The binder covers a mixed surface on its target, the copper amine oxidase-like N-terminal domain-containing protein from Acetoanaerobium: a largely hydrophobic loop, nearby strands and patches of acidic side chains. The binder is a 64-residue minibinder with two helices.

Target sequence: MKKMIKVFTVGSLVLGMTSNIAMAGSVLTSDSAEQVNAKAGVIQDDSLKEEKISYMSFEGYVKEIESNNGYTSVIMTDGKSDEVIGQFNLKGDILVVNQDTATIQALDKIEKGQKIRGFYRKDMPMILIYPPVINPEFIMISSEDTKNFVKHSYFDESLTSIDNNLKLNISDSSVLIDKHGKSVDIEKLKNKDLVVVYDVSTKSIPAQTNPKQVIMLEKDADEMPVKDEALEKIIDSGYMANGVNMIPLKQVADHFGYETSWDNSTKTATLRKENSSFTVTIGQQMYGYNKSLQKFEVSPEIKDARTYVPESILELLQK

Starting binder sequence: SSRIEQDMRLAAHMFPVYVRNLYRELKKLARRGGSEEEFEEAVREQGELFRRFLEKLIEHLRKI

Folding the sequences together gives this model.
Amino acid sequence: MKKMIKVFTVGSLVLGMTSNIAMAGSVLTSDSAEQVNAKAGVIQDDSLKEEKISYMSFEGYVKEIESNNGYTSVIMTDGKSDEVIGQFNLKGDILVVNQDTATIQALDKIEKGQKIRGFYRKDMPMILIYPPVINPEFIMISSEDTKNFVKHSYFDESLTSIDNNLKLNISDSSVLIDKHGKSVDIEKLKNKDLVVVYDVSTKSIPAQTNPKQVIMLEKDADEMPVKDEALEKIIDSGYMANGVNMIPLKQVADHFGYETSWDNSTKTATLRKENSSFTVTIGQQMYGYNKSLQKFEVSPEIKDARTYVPESILELLQK
Amino acid sequence: SSRIEQDMRLAAHMFPVYVRNLYRELKKLARRGGSEEEFEEAVREQGELFRRFLEKLIEHLRKI
Repeated sequence: MKKMIKVFTVGSLVLGMTSNIAMAGSVLTSDSAEQVNAKAGVIQDDSLKEEKISYMSFEGYVKEIESNNGYTSVIMTDGKSDEVIGQFNLKGDILVVNQDTATIQALDKIEKGQKIRGFYRKDMPMILIYPPVINPEFIMISSEDTKNFVKHSYFDESLTSIDNNLKLNISDSSVLIDKHGKSVDIEKLKNKDLVVVYDVSTKSIPAQTNPKQVIMLEKDADEMPVKDEALEKIIDSGYMANGVNMIPLKQVADHFGYETSWDNSTKTATLRKENSSFTVTIGQQMYGYNKSLQKFEVSPEIKDARTYVPESILELLQK
Repeated sequence: SSRIEQDMRLAAHMFPVYVRNLYRELKKLARRGGSEEEFEEAVREQGELFRRFLEKLIEHLRKI
């Protein structure tokens, strides 16, 4: 039986966005609507909880895996069709947690058909594209019949989730790690964004559990220096390519104290600083960082005799 | 339903991305004294990127 698939017409709201500044301003103007504000109480509670949670997640089913010199790309579906819903770009040293066993596993053990969930910061730069391309900080693998639950939330001083649905009673058997897989003390879990793996909980409010595993999500920004106006000016001197801000490589390298060299025969820039190095090649999305490969969202380009790279390189340059 | 919620969260996340990209482009033009035509083109280009994202997301949602 042939299904009649009705073609969904793209909404005229998006097509009505003209090149006119006044039109862009009027699109942002909201009408007063009683129904929108009537739900504000519930929405405001969710907004407060959202403000404290600094990570997002994305999940799908593994369709394809491509590995090359310690870099892995994972193409995902929704598990019901072959349609691609997203892609993960995974660093070779990424933390991989098996939800079924509540243990760390090797990246090369990921298989087609597994459910994969990637965790990334809300403020991570992203390409404005569908299906999304995401560079998660760690991933979680599970089977459809897993017996373990996962809770991602902010937890307060008493280790109670901000939605008051789960309280943690840490036991000697609980595995406590950071987003890099390194052990952490119980005190580090308080007032933190956490991912919690557990199999049973009480029926109380909040539910209480002795969790199998707790992953602490610490924002590196609390270790960052003060606001850097010089860096902001360099970043603002960039240009957009396919939704990615492209920044001048030499200027940012100079800002962070890297020595830059250029090989015209290979179209390759090398950045060096003490024990850190980068190798960046025009037209190639793969680049070298120390002894590992990384992947740009957009290939480096030459514009006005300068090499430009995606802004995402700043994450590694600042280390 | 959980897939729909994930797609809606993605759209909600991408709108601020679009706004920040547009703001950055307009700020560059303002600093260098861009023409009205240049401002109009920047709005059009950034709007087209977001429109394409939404179009593909809607196409996907229609298949659920």

At the start, binder Met14, Tyr18, Phe50 and Phe53 gather around Leu128 of the target loop, while binder Leu10 and Leu57 lie against target Tyr130. Basic residues late in helix 1 pair with target Asp236. All structures and outcomes here are computed, and none has been tested experimentally. Each variant is made from, and compared with, the best design so far, called the template.

## Variant 1

With Y18W and L57W, the modelled interface deteriorates. In the template, binder Tyr18 rests on target Leu128 and binder Leu57 on target Tyr130. Tryptophan may be too bulky at either site, but the variant cannot be placed reliably, so its contacts are unknown.

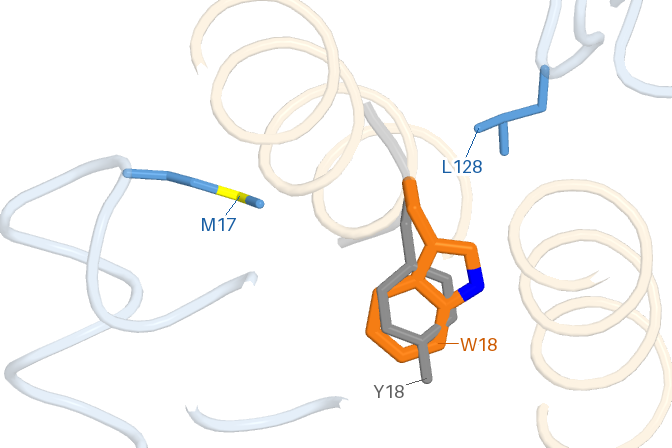
Y18W near target Met17 and Leu128, with the old side chain gray, the new one orange and target residues blue. Dashes in these pictures mark polar contacts in a single prediction; only those that persist from model to model count as bonds in the text.

## Variant 2

R51M, L57R and R62L, all in helix 2, are predicted to impair binding severely. Of the replaced residues, only Leu57 touches the target steadily, at Tyr130. No dependable pose emerges, though placing a charge at this hydrophobic contact is a plausible cause.

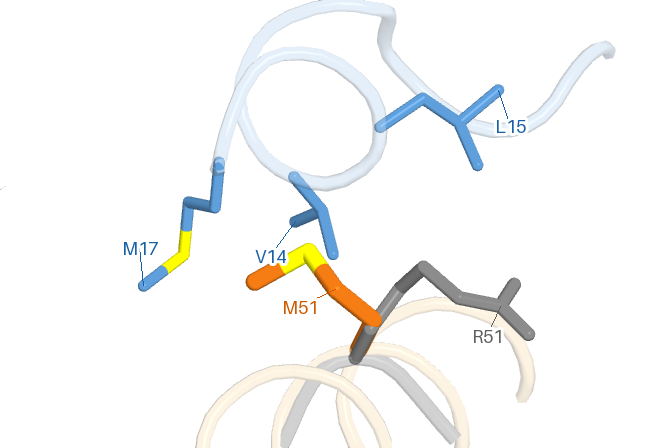
R51M, overlaid on the template's pose, with target Val14, Leu15 and Met17.

## Variant 3

L54V with L57K makes the modelled interface far worse and leaves the binder's position uncertain. Binder Leu54 has no stable target partner in the template, so suspicion again falls on a charged replacement for Leu57, although valine could also weaken the helix.

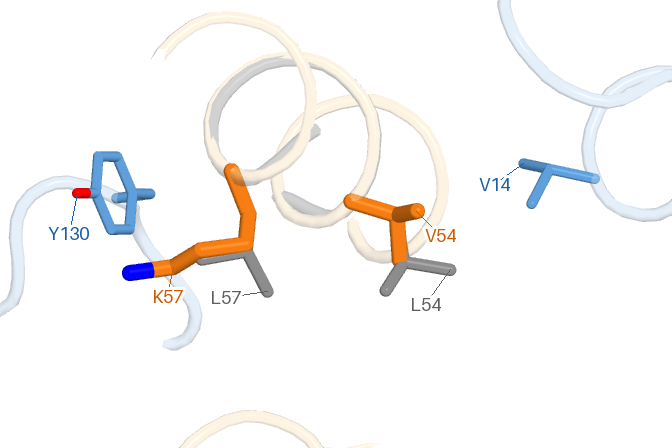
L57K and L54V, overlaid on the template's pose, with target Val14 and Tyr130.

## Variant 4

Combining K27Y and F53M is predicted to impair binding. Tyrosine cannot keep the salt bridge from binder Lys27 to target Asp236, and methionine lacks the ring that binder Phe53 lays against target Leu128, Ile129 and Tyr130. Either loss could matter, and the new contacts remain unresolved.

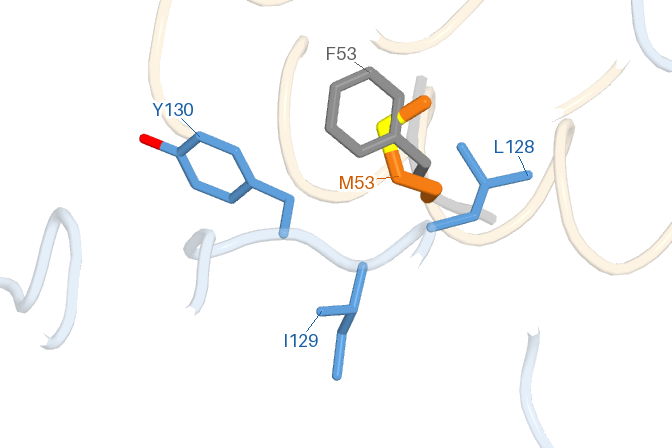
F53M, overlaid on the template's pose, with target Leu128, Ile129 and Tyr130.

## Variant 5

R9Q and L10I leave predicted binding essentially unchanged, and neither is kept. Binder Gln9 settles against target Met56, which arginine only grazed. Binder Ile10 retains target Pro132 but trades Tyr130 for Phe58. As the pose shifts, binder His13 gains a hydrogen bond to the backbone of target Met124, and binder Met14 reaches target Ile127, with no net benefit.

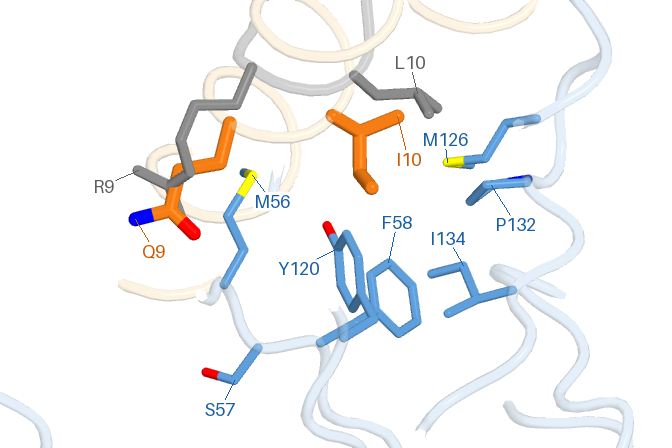
L10I and R9Q among target residues including Met56, Phe58 and Pro132.

## Variant 6

After L10T and E40Q, the modelled interface deteriorates. Binder Glu40 has no regular target contact, whereas binder Leu10 sits against target Tyr130 and Pro132. Smaller, more polar threonine may fill that site less well than leucine or isoleucine, but there is no trustworthy pose to confirm this.

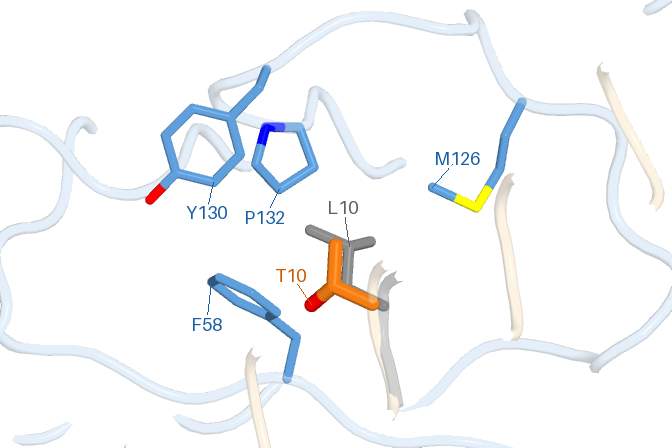
L10T, overlaid on the template's pose, with target Phe58, Met126, Tyr130 and Pro132.

## Variant 7

K27R and R62E are predicted to improve binding, and this variant becomes the template. Binder Arg27 preserves the salt bridge to target Asp236, while position 62 stays out of the interface. In the shifted pose, binder Lys28 gains a hydrogen bond to target Asn245, and binder Arg24 lets go of target Asp236 and Asn245. Arginine's broad charged group at position 27 may suit the aspartate, but the two edits are not tested separately.

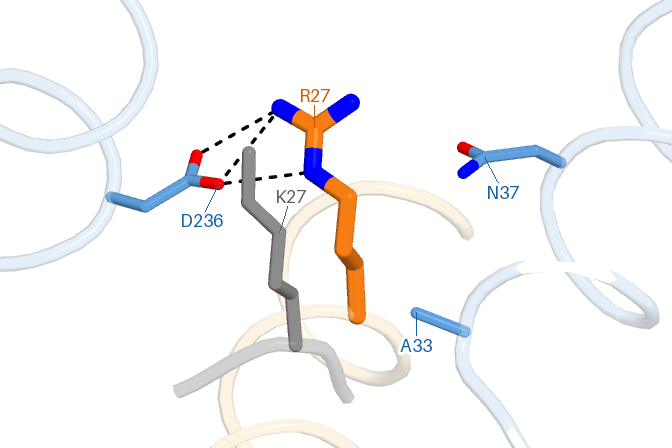
K27R with target Ala33, Asn37 and Asp236.

## Variant 8

L49T, L54Q and L57W cause the modelled interface to deteriorate sharply. Binder Trp57 still meets target Tyr130, Thr49 touches target Leu128 in place of Gly243, and Gln54 reaches target Leu13. However, binder Val17 loses target Met126, and binder Lys63 loses its salt bridge to target Glu83. Swapping leucines for polar or bulky residues may disturb how helix 2 sits, despite new contacts elsewhere.

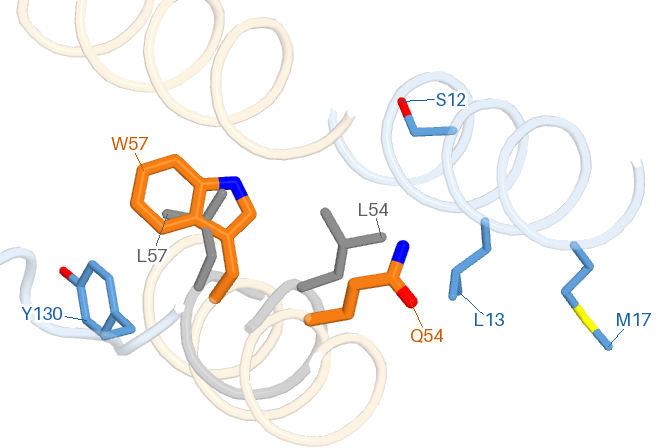
L57W and L54Q with target Ser12, Leu13, Met17 and Tyr130.

## Variant 9

R27K, Q46Y and L61E are predicted to impair binding greatly, and yield no reliable pose. Lysine at binder position 27 has already paired with target Asp236, so that reversal alone seems an unlikely cause. In the template, binder Gln46 only brushes target Met240 and Leu61 has no steady target partner, so the contacts do not explain the drop.

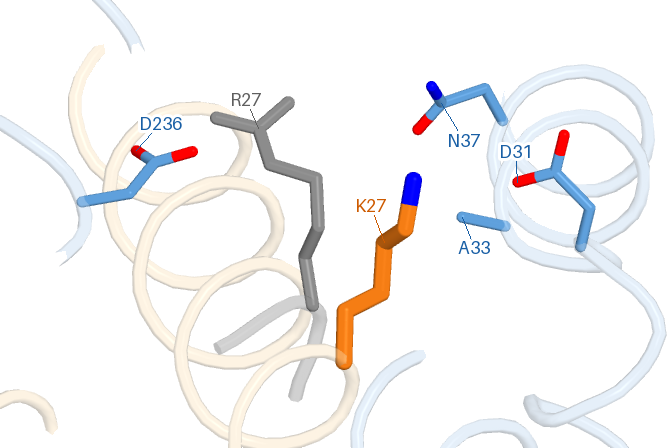
R27K with target Asp31, Ala33, Asn37 and Asp236.

## Variant 10

With R3M, N21I and L61I, the modelled interface improves, and all three enter the template. Binder Ile21 packs against target Leu128, which asparagine scarcely reached, plausibly extending the hydrophobic cluster. Binder Met3 keeps target Asp78 and adds Glu59, while binder position 61 remains outside the interface. The pose also moves: binder Leu49 joins the cluster, binder His60 switches its hydrogen bond from target Glu83 to Asp78, and binder Leu10 leaves target Tyr130. No single edit can be credited.

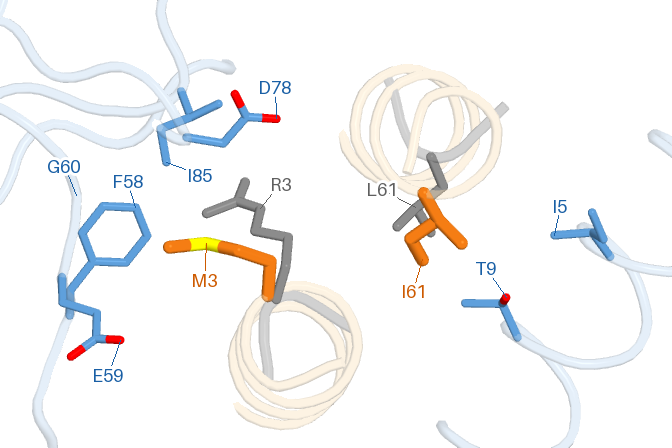
R3M and L61I among target residues including Glu59, Asp78 and Ile85.

## Variant 11

R9E and F15Y are predicted to improve binding, and both are carried forward. Binder position 9 still only skims target Met56. The pose shifts, and binder Tyr15 gives up the contacts that phenylalanine made with target Leu13 and Met17. These contacts offer no clear reason for the gain.

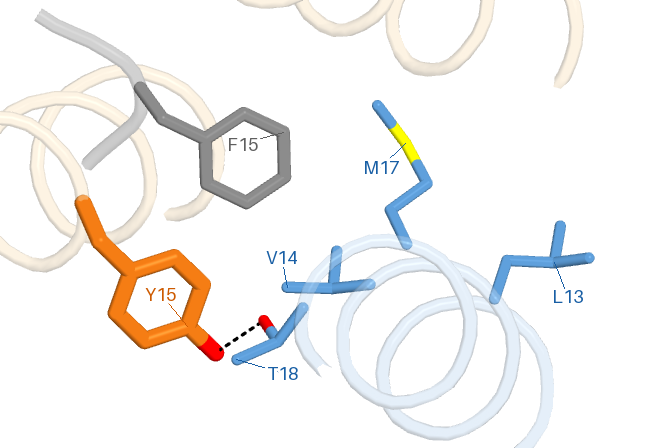
F15Y with target Leu13, Val14, Met17 and Thr18.

## Variant 12

A11G and K28R make no appreciable difference to predicted binding, so the template stays. Binder Arg28 keeps lysine's hydrogen bonds to target Gly238 and Asn245 and adds others to the target backbone at Ile235 and Asp236. Binder position 11 has no lasting target contact, but glycine may loosen the helix and offset any benefit.

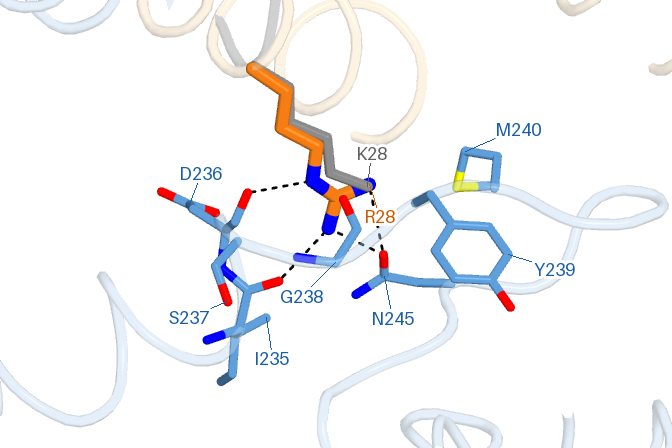
K28R, with the template overlaid on the new pose, near target Ile235, Asp236, Gly238 and Asn245.

## Variant 13

When K28R is paired with I4K, the modelled interface deteriorates. Binder Arg28 again hydrogen-bonds to target Gly238 and Asn245, and touches target Tyr239 in a shifted pose. Comparison with variant 12 casts suspicion on I4K, but neither residue at that position engages the target, so any effect is probably indirect.

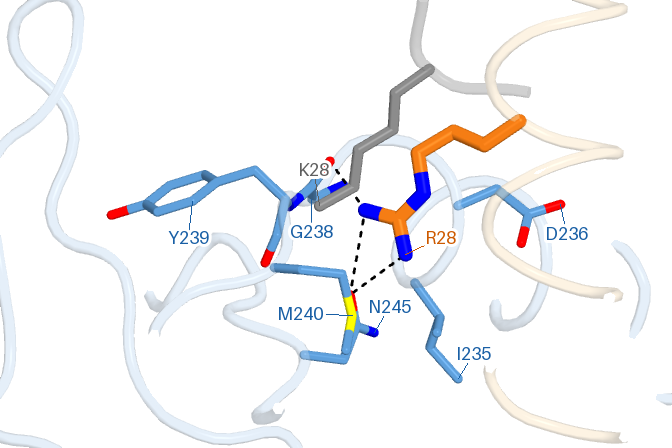
K28R among target residues including Asp236, Gly238, Tyr239 and Asn245.

## Variant 14

I21N and H60R are predicted to impair binding severely. Binder Asn21 keeps only a glancing contact with target Leu128. Binder Arg60 replaces histidine's hydrogen bond to target Asp78 with a salt bridge and also touches target Tyr130. Lost hydrophobic packing at position 21 would agree with variant 10, although the longer arginine may also contribute.

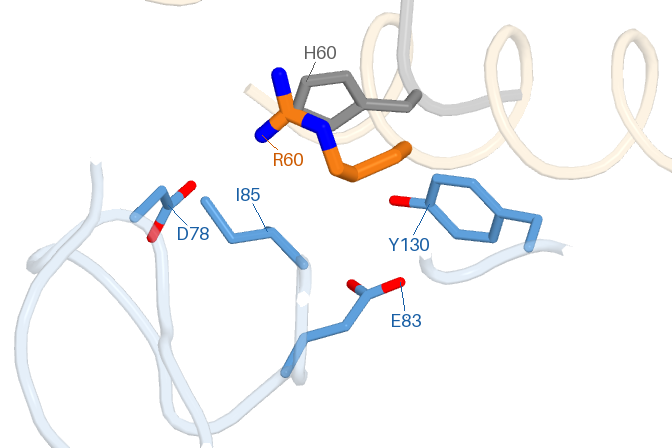
H60R with target Asp78, Glu83, Ile85 and Tyr130.

## What the predictions favor

Variant 11 is the best design, with a confidently modelled interface and far better predicted binding than the start. It carries R3M, R9E, F15Y, N21I, K27R, L61I and R62E.

Final binder sequence: SSMIEQDMELAAHMYPVYVRILYRELRKLARRGGSEEEFEEAVREQGELFRRFLEKLIEHIEKI

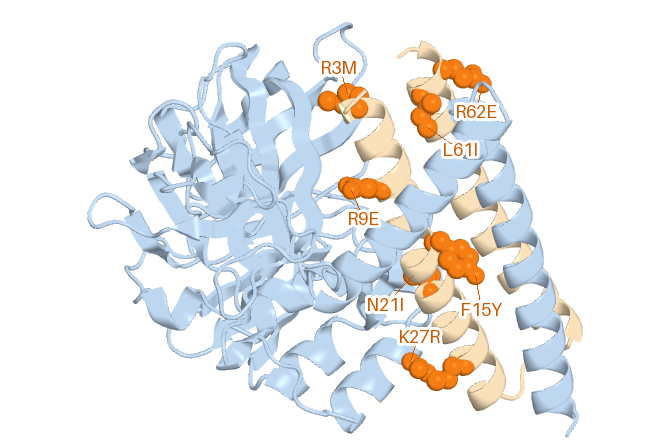
The final complex, with the target pale blue, the binder pale orange and side chains that differ from the start as orange spheres.

The predictions favor hydrophobic and aromatic side chains over the target loop. Binder Met14, Tyr18, Ile21, Leu49 and Phe50 surround target Leu128, binder Phe53 and Leu57 cover target Tyr130, and leucine or isoleucine at position 10 meets target Pro132. Polar contacts flank this core: binder Arg27 and Arg31 pair with target Asp236, Arg24 with target Glu311 and Lys63 with target Glu83, while binder Lys28 hydrogen-bonds to target Gly238 and Asn245, and binder His60 to target Asp78.

The predictions disfavor variants with charge or extra bulk at binder position 57, or small polar residues at positions 10 and 21, though each of these edits comes with others. Added hydrogen bonds or salt bridges do not by themselves ensure better predicted binding.